Q: The target is polyol:NADP oxidoreductase from Bacteroidota, possibly a single domain of it.

Target sequence: MQKSFYLNQENLSLLPANVIRPTYNRNDITTTIVHIGVSNFHRSHQAYYTNELMNKYGFTDCGICGIDLLDSDRKIYSILKDQDGLYTLITKQPNGVNRIKIIGSIVEYFFAPENPVAVIEKMATQHTSHHLNHRRRWISPQ

Starting binder: MKIKKLTFEELKKLWEDIAKEIHEEAEKNGTEVYIGDELKVEIKNGKVKLTFKDPESPFDEEEIEF

Computed backbone of the complex, before any changes:
Amino acid sequence: MQKSFYLNQENLSLLPANVIRPTYNRNDITTTIVHIGVSNFHRSHQAYYTNELMNKYGFTDCGICGIDLLDSDRKIYSILKDQDGLYTLITKQPNGVNRIKIIGSIVEYFFAPENPVAVIEKMATQHTSHHLNHRRRWISPQ
Amino acid sequence: MKIKKLTFEELKKLWEDIAKEIHEEAEKNGTEVYIGDELKVEIKNGKVKLTFKDPESPFDEEEIEF
């Protein structure tokens, strides 16, 4: 049997057992955080940390609504949106073993050029929090 | 109703605590963390191939096979 697909919420169960996936049910997650700028820094920090908290403690009301405002974000937005906000984080060990983790903490995701009404409505709710951070990466290899 | 609503201050403290654990573990084990982002999965004859693609650099991709 042969099949090929891109990651999304529906096909998480098809991944090999050694891929770590969310232990929480993303359908039970409500958004409390509105984050402007779903950057590499956000995905390697706040979104990653939130995913780990949900895996470890089972919180259900700390989901992230990501919002991208700039046309320059269109490519990353399209790819991550097609994955239902899921993305991969890879840890590389000195012995060459890779650990693959699916991050699912971004449960809503909007793009202002595509859907400005949804962005305005979401920002008008009491999901108040944002961190625009100019830092590019969590830890750079030297 | 077993789930409490977190205040933002509680969430920030939890982020700080778990970030510290993650950083300490990474330093202890000498691990590096990368964002792989887009994931393509291919299943053929019971074998699974995972392709990770950085959407900001379409020529930088990695493959893992099982």

A: Every structure and outcome here is a computed prediction, not a measurement.

Q: The first mutant changes binder Leu6 to Asn, Ile22 to Thr and Glu38 to Met. On the target, Leu6 touches Phe59 and Asp61; Ile22 touches Tyr48, Tyr49, Glu52 and Trp138; Glu38 touches Tyr6 and Ile79. Does this reduce predicted affinity?

A: Yes, it reduces it, so the start remains the running best. Asn6 has no lasting contact and Thr22 keeps only the tyrosines, while Met38 retains both partners. Lost hydrophobic packing is the likely cause.

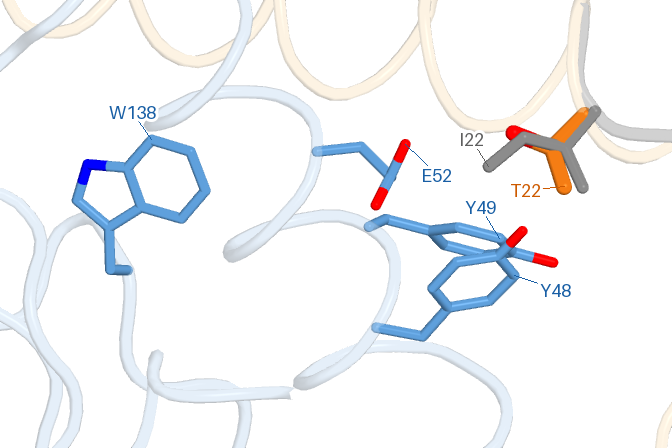
Ile22 to Thr, with the old side chain gray, the new orange, and target Tyr48, Tyr49, Glu52 and Trp138 blue. Each close-up shows one of several predicted models, with close polar atoms joined by dashes; only those that persist from model to model count as bonds in the text.

Q: Describe predicted binding with Tyr34 to Met, Ile43 to Ala and Pro55 to Asn. Their respective target partners are Ile90, Lys92 and Pro141; Lys3; and Lys75, Ile76 and Ile79.

A: It about matches the running best, which stays. Met34 touches only target Ile90 and Asn55 only Ile79, but positions 34 and 43 keep their backbone hydrogen bonds, which may matter more.

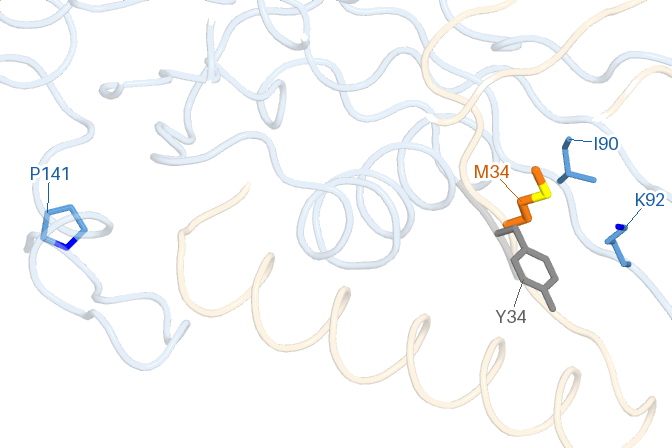
Tyr34 to Met beside target Ile90, Lys92 and Pro141.

Q: True or false: Lys4 to Asn, Gly36 to Asp and Glu38 to Lys would favor binding. Lys4 grazes target Asp61, Gly36 pairs backbones with target Thr88, and Glu38 meets target Tyr6 and Ile79.

A: False; predicted binding is about unchanged, and none is kept. Lys38 loses target Ile79, but Asp36 preserves the pairing, which perhaps suffices.

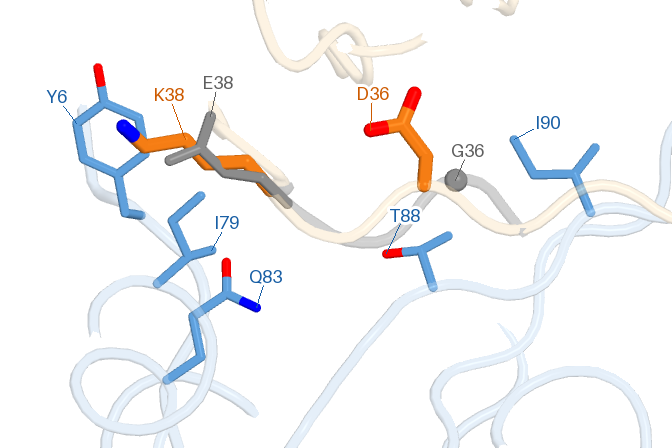
Glu38 to Lys and Gly36 to Asp near target Tyr6, Ile79 and Thr88.

Q: Categorise Lys4 to Met, Leu14 to Gln and Ile64 to Trp. Lys4 brushes target Asp61, Leu14 contacts target Leu53 and Phe59, and Ile64 target Asn98 and Ile100.

A: Roughly affinity-neutral in prediction, and not kept. Met4 gains target Gly58, Phe59 and Thr60, Gln14 holds both partners, and Trp64 adds target Ile90. The contacts don't explain why nothing improves.

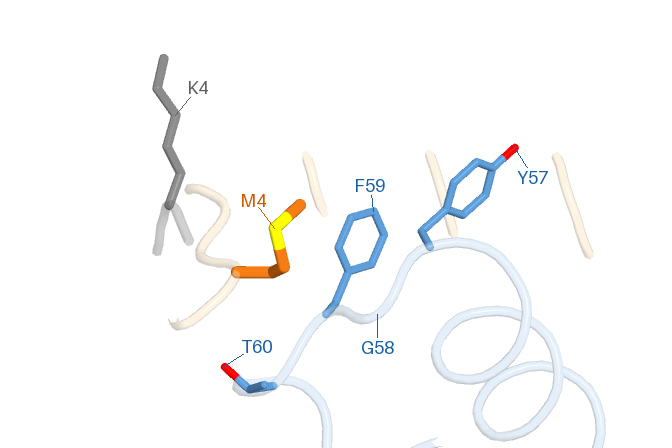
Lys4 to Met near target Gly58, Phe59 and Thr60, with the old binder overlaid on the new pose.

Q: Do Lys4 to Ala, Tyr34 to Phe and Phe52 to Met reduce affinity? Lys4 grazes target Asp61; on the binder's strands, Tyr34 meets target Ile90, Lys92 and Pro141, and Phe52 target Thr88, Ile90 and Ile100.

A: No, predicted affinity stays about level, and the running best stands. Phe34 loses target Pro141, but both strand replacements are hydrophobic and probably cover similar surface.

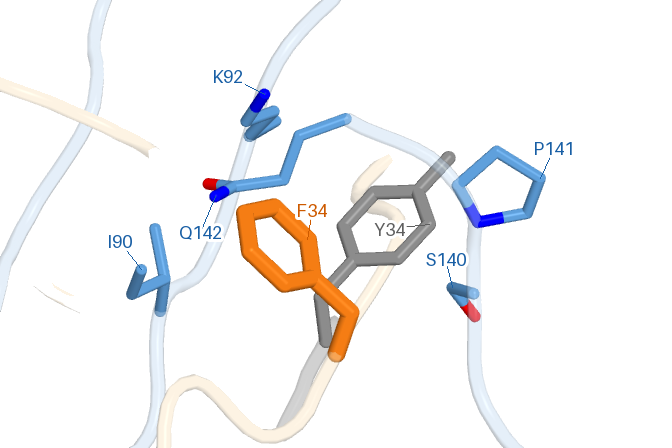
Tyr34 to Phe beside target Ile90, Lys92 and Pro141.

Q: Describe binding with Asn45 to Ala, in a loop that just reaches target Met1.

A: It is predicted to bind much like the running best, and isn't adopted. Ala45 makes no persistent contact, suggesting that the original contributes little.

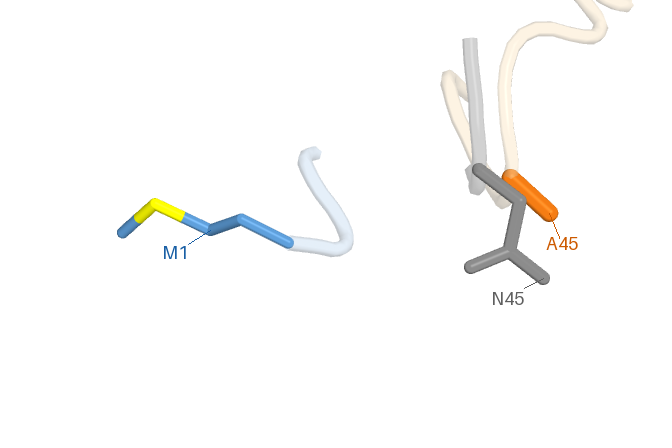
Asn45 to Ala near target Met1.

Q: True or false: Glu42 to Ser would favor binding. This strand residue lightly touches target Lys3 and Ser4.

A: False; it is predicted to disfavor binding and is dropped. Ser42 gains a hydrogen bond to target Ser4, so the local contacts don't explain the decline.

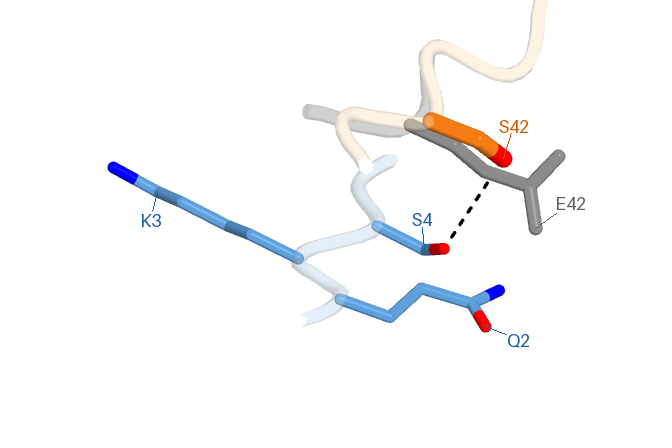
Glu42 to Ser beside target Gln2, Lys3 and Ser4.

Q: Categorise Gly36 to Tyr. The glycine offers only backbone pairing with target Thr88.

A: Affinity-enhancing in prediction, making this the running best. Tyr36 keeps the pairing and lies against target Ile90. Its ring probably covers hydrophobic surface that glycine and aspartate cannot, and tyrosine also suits strands.

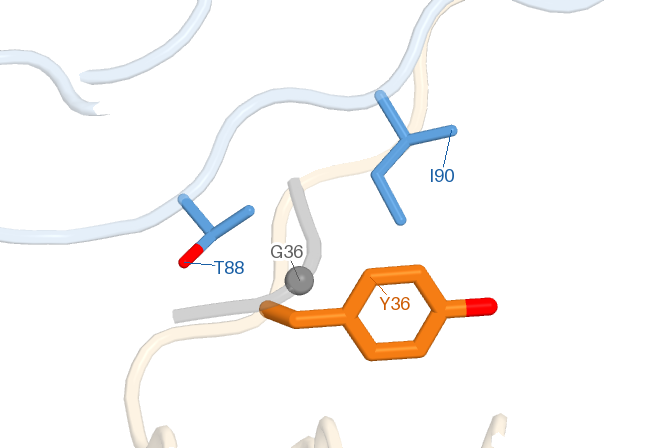
Gly36 to Tyr beside target Thr88 and Ile90.

Q: Do the loop substitutions Ile3 to Ala, Thr31 to Val and Phe66 to Leu reduce affinity? Their respective target partners are Gly58; Thr91 and Gln93; and Pro16 and Asn18.

A: Yes, predicted affinity falls, and they are discarded. Ala3 loses contact, Val31 lacks threonine's hydrogen bond to target Gln93, and the smaller Leu66 keeps its partners. Any of these could contribute.

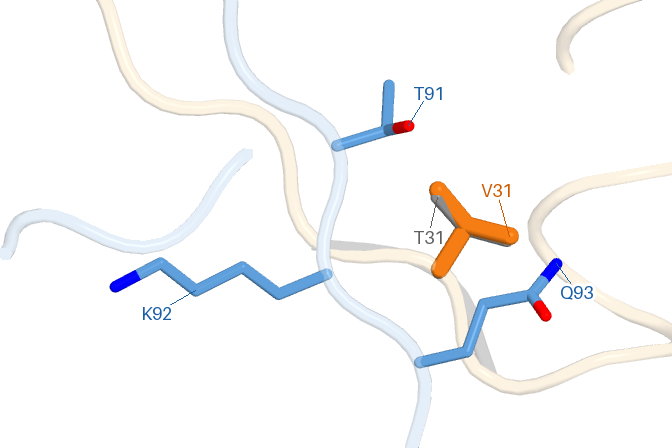
Thr31 to Val beside target Thr91, Lys92 and Gln93.

Q: Describe binding with Leu14 to Tyr and Ile35 to Val. Helical Leu14 meets target Leu53 and Phe59; strand residue Ile35 meets target Arg43, Ser44, Tyr87 and Leu89.

A: It is predicted to bind more tightly, and both carry forward. Those contacts persist while Tyr14 adds target Tyr57. Extra aromatic packing is a plausible reason, though neither substitution is tested alone.

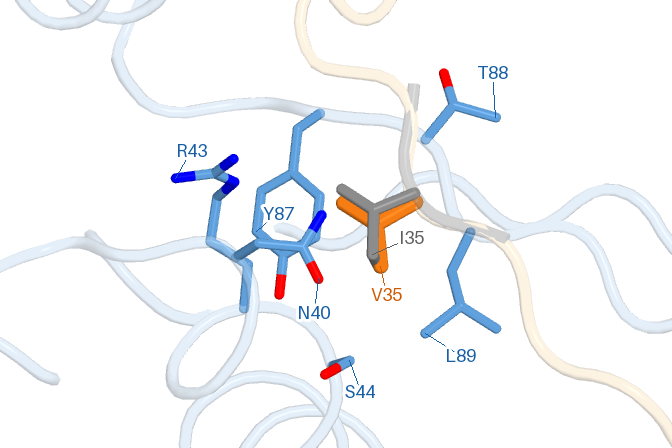
Ile35 to Val among target Arg43, Ser44, Tyr87 and Leu89.

Q: True or false: Val35 to Ile, in that same pocket, with Leu39 to Gly would favor binding. Leu39 rests against target Leu7, and its backbone bonds to target Leu7 and Gln83.

A: False; predicted binding is far weaker, so neither stays. Ile35 keeps the pocket contacts; Gly39 keeps the hydrogen bonds but loses the packing. Since earlier designs accommodate Ile35, the likelier cause is glycine leaving a gap and loosening the strand.

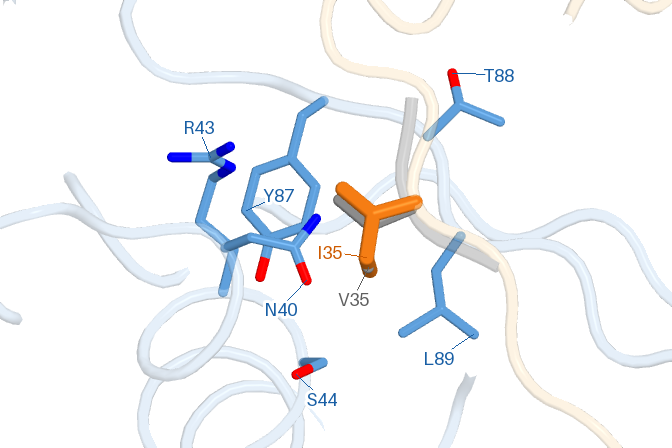
Val35 to Ile among target Arg43, Ser44, Tyr87 and Leu89.

Q: Categorise Lys40 to Leu, at a strand position lying against target Tyr6.

A: About affinity-neutral as modelled, and not retained. Leu40 meets the same ring, presumably replacing lysine's hydrocarbon stem.

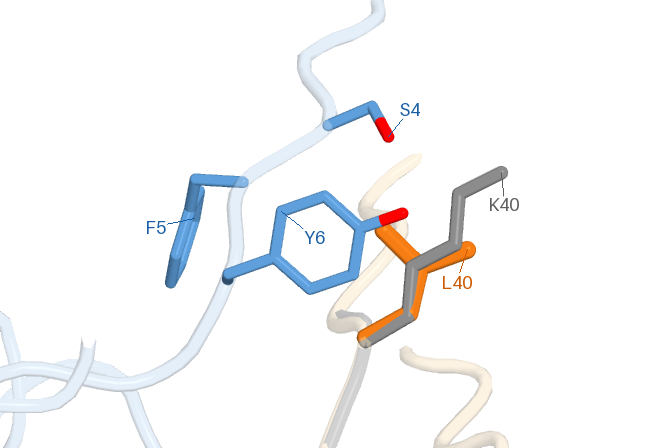
Lys40 to Leu beside target Ser4, Phe5 and Tyr6.

Q: Do Glu38 to Pro, Lys40 to Leu and Asn45 to Asp reduce affinity? Glu38 touches target Tyr6 and Ile79, Lys40 shares that tyrosine, and Asn45 has no stable partner.

A: Yes, computed affinity drops, and none is kept. Pro38 and Leu40 retain their partners, and Asp45 grazes target Met1. Leu40 alone is neutral, so proline distorting the strand is a reasonable suspicion.

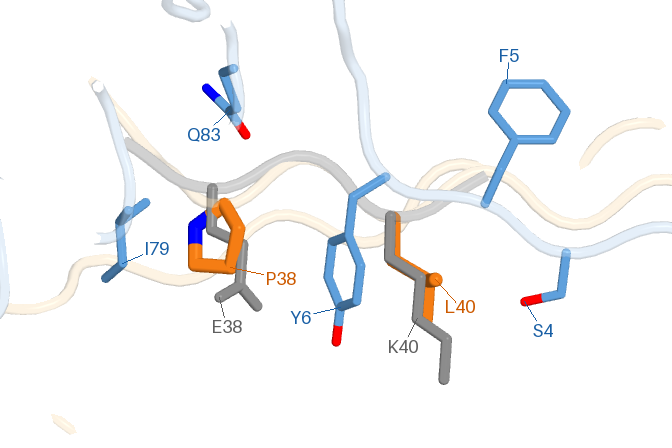
Glu38 to Pro and Lys40 to Leu near target Tyr6 and Ile79.

Q: Describe binding with Ile3 to Trp, Tyr34 to Thr and Glu62 to Met. Ile3 currently lacks a stable partner. Tyr34 pairs with target Ile90 and touches target Lys92, which forms a salt bridge with binder Glu62.

A: It is predicted to bind more weakly, so the running best stands. Trp3 reaches target Thr60, Thr34 keeps only backbone pairing, and Met62 trades the bridge for packing against target Ile90 and Lys92. Changes around that lysine may add up, but no single cause is clear.

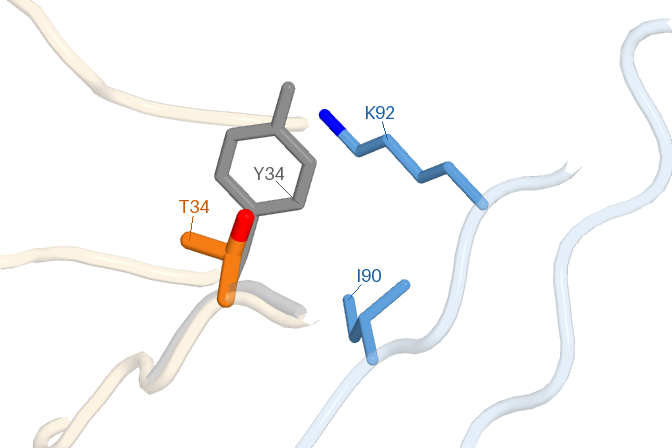
Tyr34 to Thr beside target Ile90 and Lys92.

Q: True or false: Lys4 to Ser, Val48 to Ala and Asp60 to Leu would favor binding. Lys4 skims target Phe59 and Asp61, Val48 touches target Pro16, and Asp60 has no lasting contact.

A: True, by prediction, and all three join the running best. Ser4 still skims target Asp61 and Ala48 keeps its partner, while Leu60, on the third strand, reaches target Ile90. That hydrophobic contact may explain the gain, though it isn't isolated.

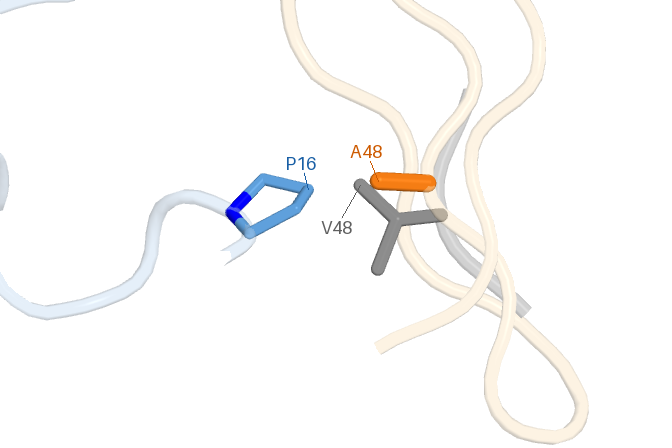
Val48 to Ala beside target Pro16.

Q: Categorise Phe8 to Asp. This helix residue contacts target His127, His131 and Leu132.

A: Predicted to be about affinity-neutral, so Phe8 stays. Asp8 forms a salt bridge with target Arg135, perhaps offsetting the lost packing.

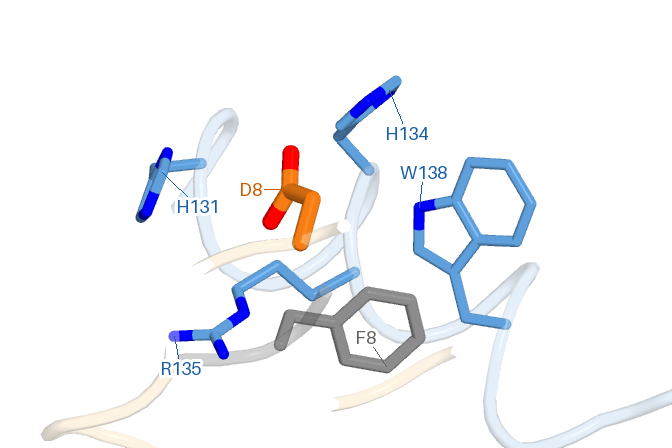
Phe8 to Asp near target His131 and Arg135, with the old binder overlaid on the new pose.

Q: Do Ile3 to Leu, Ser4 to Arg and Ile64 to His reduce affinity? Ile3 now touches target Phe59, Ser4 brushes target Asp61, and Ile64 meets target Pro16 and Asn18.

A: Yes, predicted affinity declines, and they are dropped. Leu3 adds target Gly58, Arg4 has no stable partner, and His64 shifts to target Ile100. Polar histidine may suit this surface less than isoleucine or tryptophan, though its effect isn't isolated.

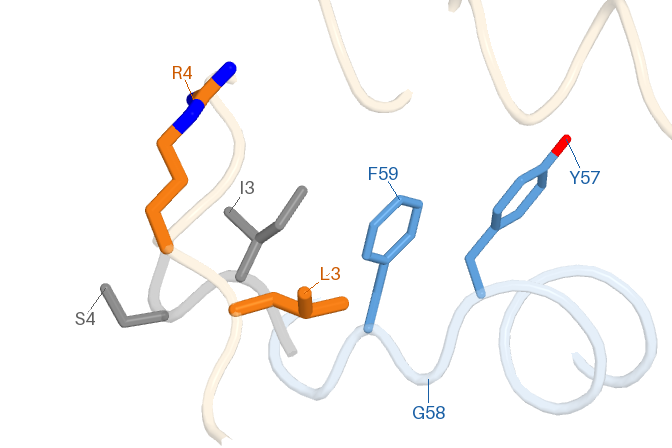
Ile3 to Leu and Ser4 to Arg near target Tyr57, Gly58 and Phe59.

Q: Which design is best overall?

A: The one carrying Lys4 to Ser, Leu14 to Tyr, Ile35 to Val, Gly36 to Tyr, Val48 to Ala and Asp60 to Leu. It is predicted to bind far better than the start, with a confidently modelled interface.

Its sequence: MKISKLTFEELKKYWEDIAKEIHEEAEKNGTEVYVYDELKVEIKNGKAKLTFKDPESPFLEEEIEF

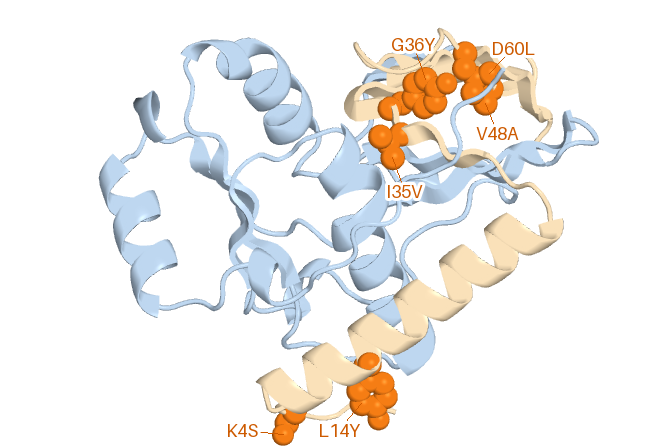
The whole complex, with the target pale blue, the binder pale orange and the substituted side chains as orange spheres.

Q: What does this target want from a binder?

A: The predictions favor a strand whose backbone pairs with target Lys92, Ile90 and Thr88 through binder positions 32, 34 and 36, and with target Leu7, Phe5 and Lys3 through 39, 41 and 43. They favor hydrophobic cover for target Ile90, most clearly from binder Tyr36, alongside Phe52 and Leu60, plus a branched hydrophobic residue at 35 and leucine at 39.

On the binder's helix, the favored design sets Trp15, Ile18 and Ile22 around target Tyr49, Tyr14 against target Tyr57 and Phe59, and Glu21 and Glu27 opposite target Lys56 and Arg136.

The predictions disfavor serine at binder position 42. From combined substitutions, and so less certainly, they also argue against glycine at 39, proline at 38, and small polar residues at 6 and 22.